Scientist: The surface this binder covers combines largely hydrophobic strands, neighboring helices and loops bearing several aspartates. It belongs to the VOC domain of biphenyl-2,3-diol 1,2-dioxygenase from Paraburkholderia xenovorans.

The target sequence is: SLGYMGFAVSDVAAWRSFLTQKLGLMEAGTTDNGDLFRIDSRAWRIAVQQGEVDDLAFAGYEVADAAGLAQMADKLKQAGIAVTTGDASLARRRGVTGLITFADPFGLPLEIYYG

The starting minibinder, 94 residues long, is: MSKLEELKAVVRKFKRTGNIEETAEELLALVERMETPEDKLKALGLLIAVSGAVELPLGLSRKALVRMLKRQLRAMADDIGDIFGYPDFDEEDQ

Colleague: The binder meets that surface with helices 3 and 4 and adjoining loops. All structures and binding outcomes here come from computational prediction, not laboratory measurement. Each variant is built on and compared with the reference, the best design so far.

Scientist: What does R67Y do in helix 4?

Colleague: It ranks worse. Binder Arg67 has no stable partner, and tyrosine only grazes target Phe106. Losing a positive charge near target Asp55 may matter, but the direct contacts don't settle it.

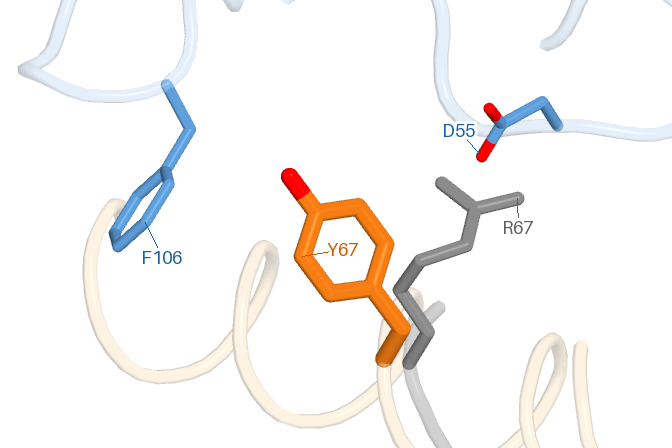
R67Y beside target Asp55 and Phe106, with the old side chain gray, the new one orange and target residues blue. In every panel, a dashed line is a polar contact in that particular model; only those that persist from model to model count as bonds in the text.

Scientist: And P37Y, in helix 3?

Colleague: Computed binding is essentially unchanged. Proline brushes target Asp40 and Arg45, while tyrosine rests against both and hydrogen-bonds to target Arg42. Binder Leu41 loses some strand packing, which may offset the gain.

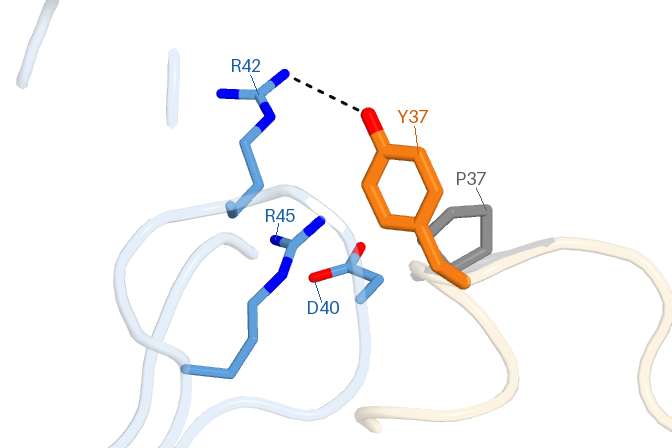
P37Y with target Asp40, Arg42 and Arg45.

Scientist: What about S51A in helix 3 with R62K in helix 4?

Colleague: The variant ranks about level. Alanine lies against target Phe18 as serine does, suggesting the hydroxyl is dispensable. Neither side chain at binder position 62 steadily engages the target.

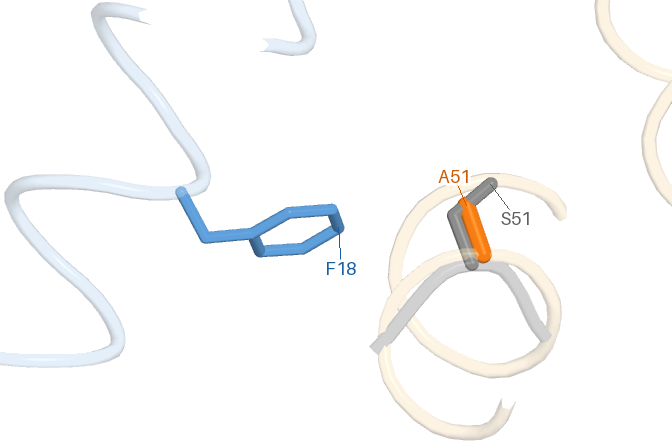
S51A beside target Phe18.

Scientist: How do E38L and Q72W fare, in those same helices?

Colleague: Predicted affinity decreases sharply. In the reference, binder Glu38 hydrogen-bonds to the backbone of target Leu2, and binder Gln72 fits against target Met5, Phe7 and Leu56. Leucine cannot make that bond and tryptophan may be too bulky, but the variant cannot be placed reliably, so both explanations are tentative.

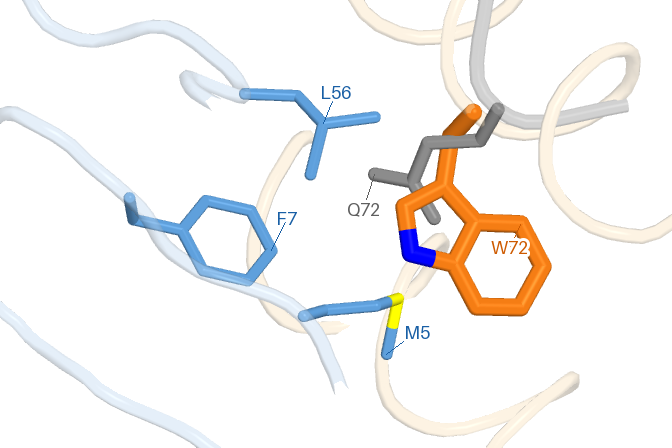
Q72W with target Met5, Phe7 and Leu56.

Scientist: What happens with Y86K, in the loop after helix 4?

Colleague: It performs about equally in silico. Tyrosine hydrogen-bonds to target Asp104 and covers Pro105 and Phe106 beside it, whereas lysine finds no lasting partner. Those contacts seem expendable, or are offset by gains elsewhere.

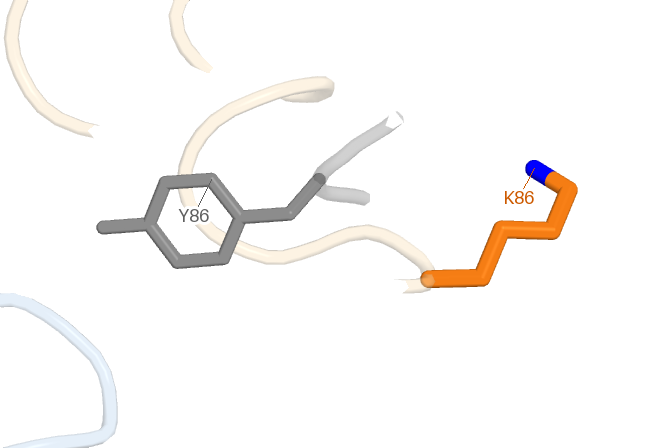
Y86K, with the old binder laid onto the new pose and no target residue near enough to draw.

Scientist: Suppose Y86E comes with R71I, in helix 4?

Colleague: Computed binding goes down. Binder Arg71 forms a salt bridge with target Asp55 and a hydrogen bond to the backbone of target Leu56. Isoleucine offers only nonpolar contact with target Phe106 and Leu108. Binder Glu86 also loses the tyrosine's contacts and may be repelled by target Asp104, so either change could be responsible.

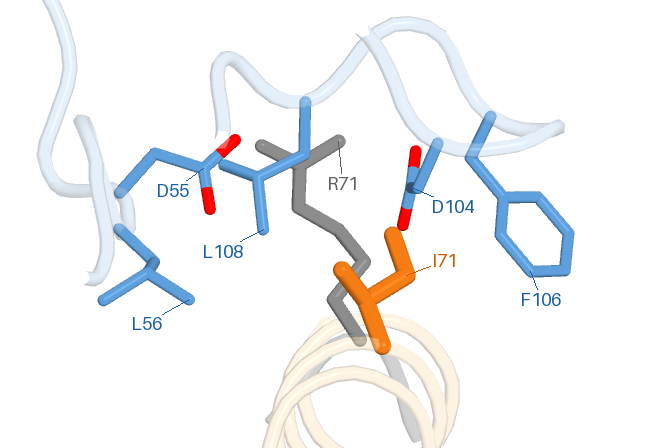
R71I among target Asp55, Leu56, Asp104, Phe106 and Leu108.

Scientist: And Q72M with M76E, both in helix 4?

Colleague: The pair underperforms in silico. Binder Met72 keeps glutamine's contacts with target Phe7 and Leu56 but loses target Met5. At position 76, methionine skims target Leu2 and Tyr61, while glutamate makes a backbone hydrogen bond to that tyrosine. A charge beside these hydrophobic strands may be costly, though this variant doesn't isolate it.

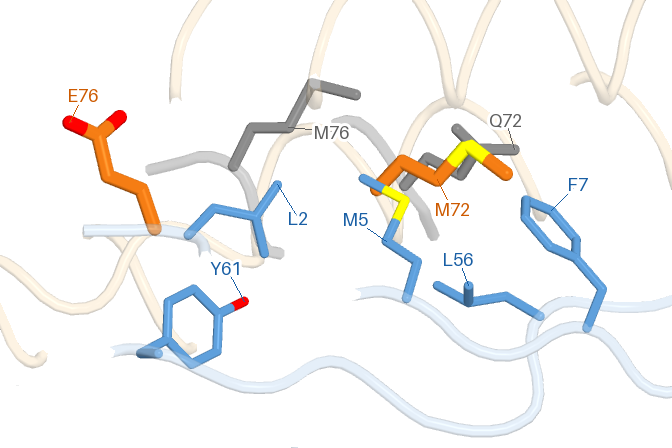
Q72M and M76E with target Leu2, Met5, Phe7, Leu56 and Tyr61.

Scientist: How about M68H, also in helix 4?

Colleague: It is computed to be unfavorable. Both side chains lean on target Asp55, but binder Leu41 and Leu44 lose some packing. Perhaps the rigid ring fits less easily than flexible methionine and shifts the binder.

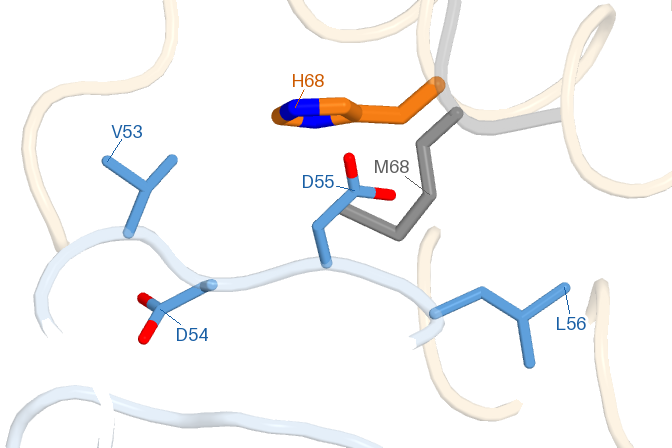
M68H beside target Val53, Asp54, Asp55 and Leu56.

Scientist: What comes of E38D with L58H, in the loop after helix 3?

Colleague: Predicted affinity increases, and this variant replaces the starting design as the reference. The shorter binder Asp38 trades the bond to target Leu2 for a hydrogen bond to target Ser1 and a salt bridge with target Arg45. Binder His58 only grazes target Ser10 and Asp54, where leucine rests against the latter. The charge pairing is a plausible cause, but the changes aren't separated.

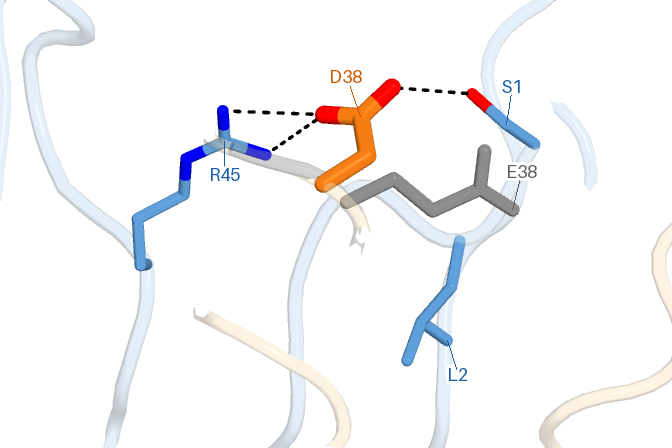
E38D with target Ser1, Leu2 and Arg45.

Scientist: What about L44F in helix 3 and A75F in helix 4?

Colleague: They rank far worse. Binder Phe44 touches target Leu25 and Ile39, just as leucine does. Binder Phe75 reaches target Asp104, Leu108 and Leu110, but alanine's backbone hydrogen bond to target Tyr61 disappears, as do binder Arg71's links to target Asp55 and Leu56. The added bulk may displace helix 4.

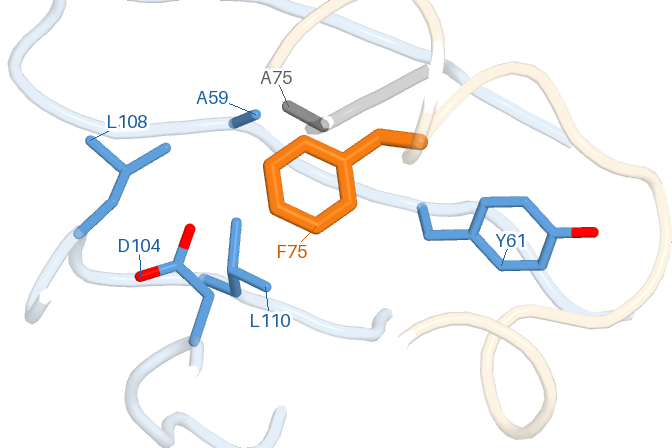
A75F among target Ala59, Tyr61, Asp104, Leu108 and Leu110.

Scientist: And M68H together with the loop change I80N?

Colleague: Computed binding goes down steeply. Binder His68 gains a hydrogen bond to target Asp55 but loses the contacts methionine now has with target Phe7 and Asp54. Binder Ile80 nestles against target Met72 and Ile112, while asparagine holds onto nothing. Both changes remove hydrophobic contact, which probably contributes.

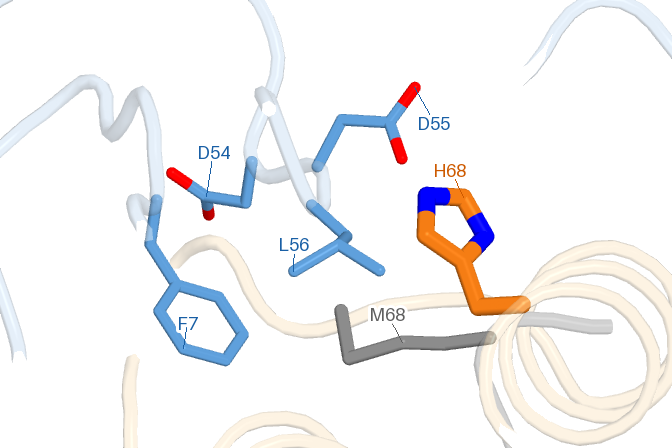
M68H with target Phe7, Asp54, Asp55 and Leu56.

Scientist: How do the loop changes L56N and I80E compare?

Colleague: They underperform in silico. Binder Leu56 covers Ala14, Trp15 and Phe18 on a target helix, whereas asparagine merely brushes the first two. Binder Glu80 loses isoleucine's packing. Polar side chains seem poorly suited to one or both of these nonpolar patches.

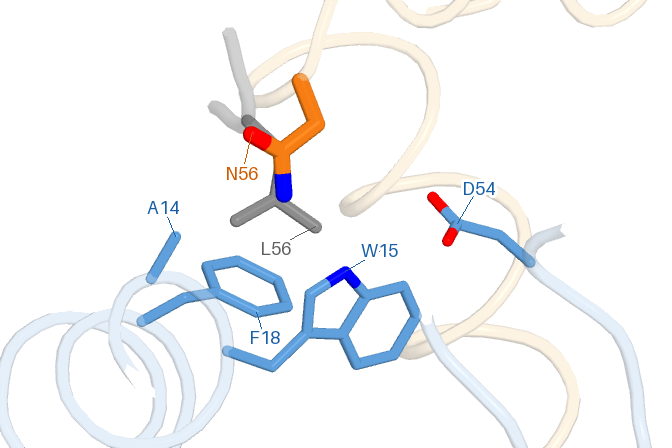
L56N near target Ala14, Trp15, Phe18 and Asp54.

Scientist: What does L41I in helix 3 do alongside H58N?

Colleague: Predicted affinity holds roughly steady, and the reference stays. Binder Leu41 touches target Leu2, Gly3, Ile39 and Arg45, but isoleucine keeps only the last. Binder Asn58 gives up histidine's faint contacts. New packing by binder Pro57 on target Trp15 and Asp54 may compensate.

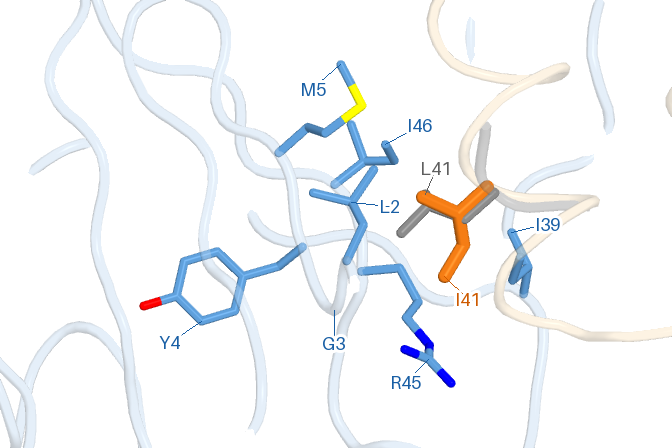
L41I with target Leu2, Gly3, Tyr4, Met5, Ile39, Arg45 and Ile46.

Scientist: And D79Q, in the loop after helix 4?

Colleague: It ranks slightly better and is carried into the reference. Neither side chain makes a persistent target contact, so the contacts leave this small gain unexplained.

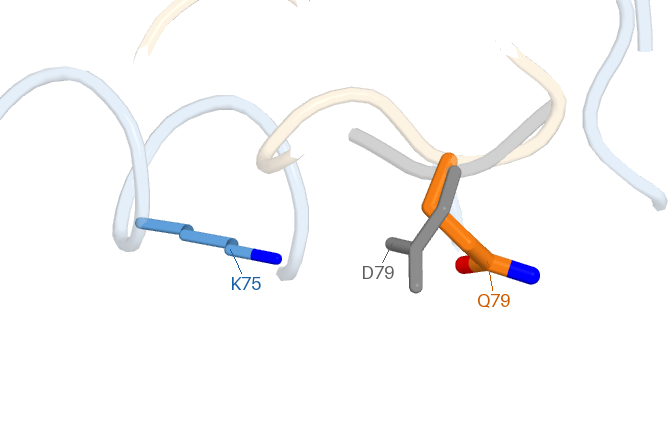
D79Q near target Lys75.

Scientist: What follows from I48F in helix 3 with L56V?

Colleague: The pair is computed to be strongly unfavorable. Binder Ile48 occupies a pocket of target Phe7, Trp15, Leu19, Leu23 and Ile46. Phenylalanine loses the last two and reaches target Val9 and Val48, while the shorter binder Val56 loses target Ala14. Both changes remain hydrophobic, which suggests a problem of shape.

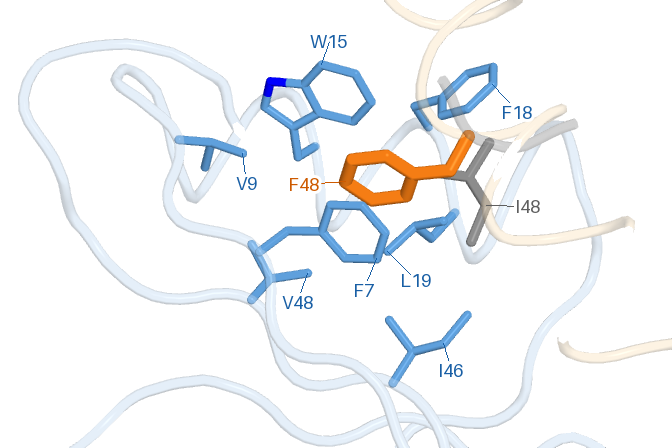
I48F among target Phe7, Val9, Trp15, Phe18, Leu19, Ile46 and Val48.

Scientist: How does R74L fare in helix 4?

Colleague: It ranks about the same and isn't kept. Arginine's salt bridge with target Asp104 and contact with target Phe106 give way to leucine packing against target Asp104 and Pro105, apparently an even trade.

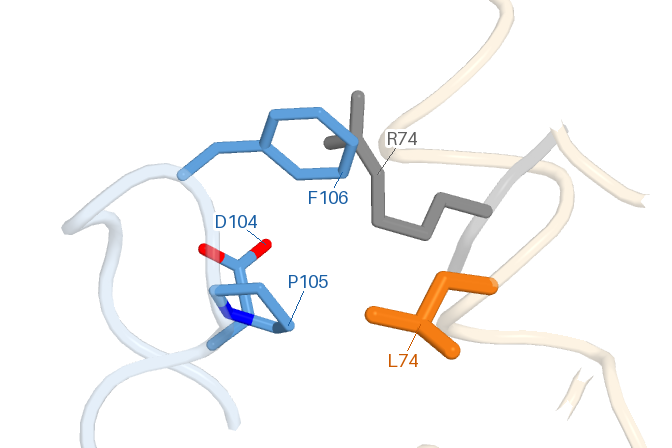
R74L beside target Asp104, Pro105 and Phe106.

Scientist: And L41F with Q72M?

Colleague: This variant outperforms the reference in silico and takes its place. Binder Phe41 keeps leucine's partners and adds target Tyr4, Met5 and Ile46. Binder Met72 retains glutamine's contacts with target Met5 and Leu56 and adds target Phe7. Fuller coverage of the hydrophobic strands is the likely reason. Neither change earns sole credit, and Q72M also appears in the lower-ranking pair with M76E.

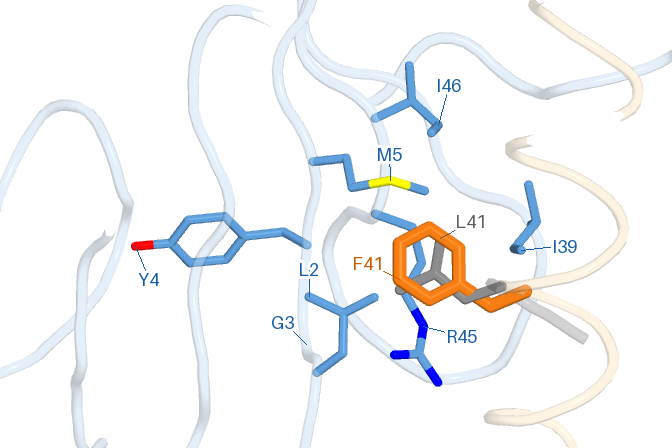
L41F with target Leu2, Gly3, Tyr4, Met5, Ile39, Arg45 and Ile46.

Scientist: Which design is best overall?

Colleague: That one, carrying E38D, L41F, L58H, Q72M and D79Q. It ranks far better than the start, and its interface is predicted with confidence.

Its sequence is: MSKLEELKAVVRKFKRTGNIEETAEELLALVERMETPDDKFKALGLLIAVSGAVELPHGLSRKALVRMLKRMLRAMADQIGDIFGYPDFDEEDQ

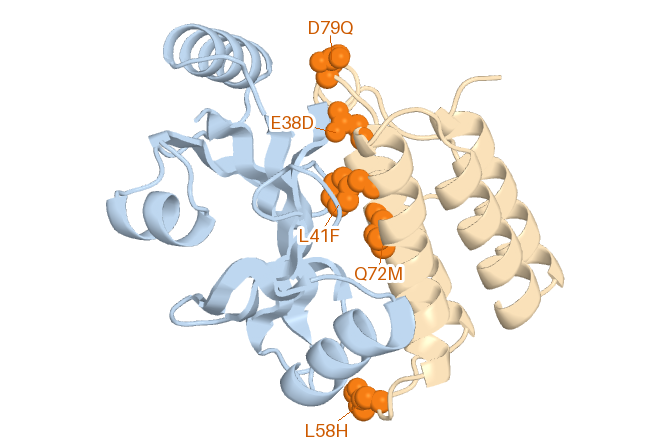
The final complex, with the target pale blue, the binder pale orange and side chains that differ from the start as orange spheres.

Scientist: So what does this target want from a binder?

Colleague: The predictions favor a closely fitted hydrophobic face. Binder Phe41 and Met72 cover the strands around target Met5, with flexible binder Met68 alongside. Binder Ile48 fills the pocket by target Phe7 and Trp15, binder Leu56 covers the adjacent helix, and binder Ile80 and Phe84 meet the patch around target Phe102. They also favor complementary charges, with binder Asp38 facing target Arg45 and binder Arg71 facing target Asp55. Binder positions 37, 51, 74 and 86 tolerate at least some substitution.

The predictions argue against tyrosine at binder position 67 and histidine at 68. They also disfavor large rings at 44, 48, 72 and 75, polar residues at 56 and 80, glutamate at 76 and loss of arginine at 71, though those warnings rest on paired changes and are less certain individually.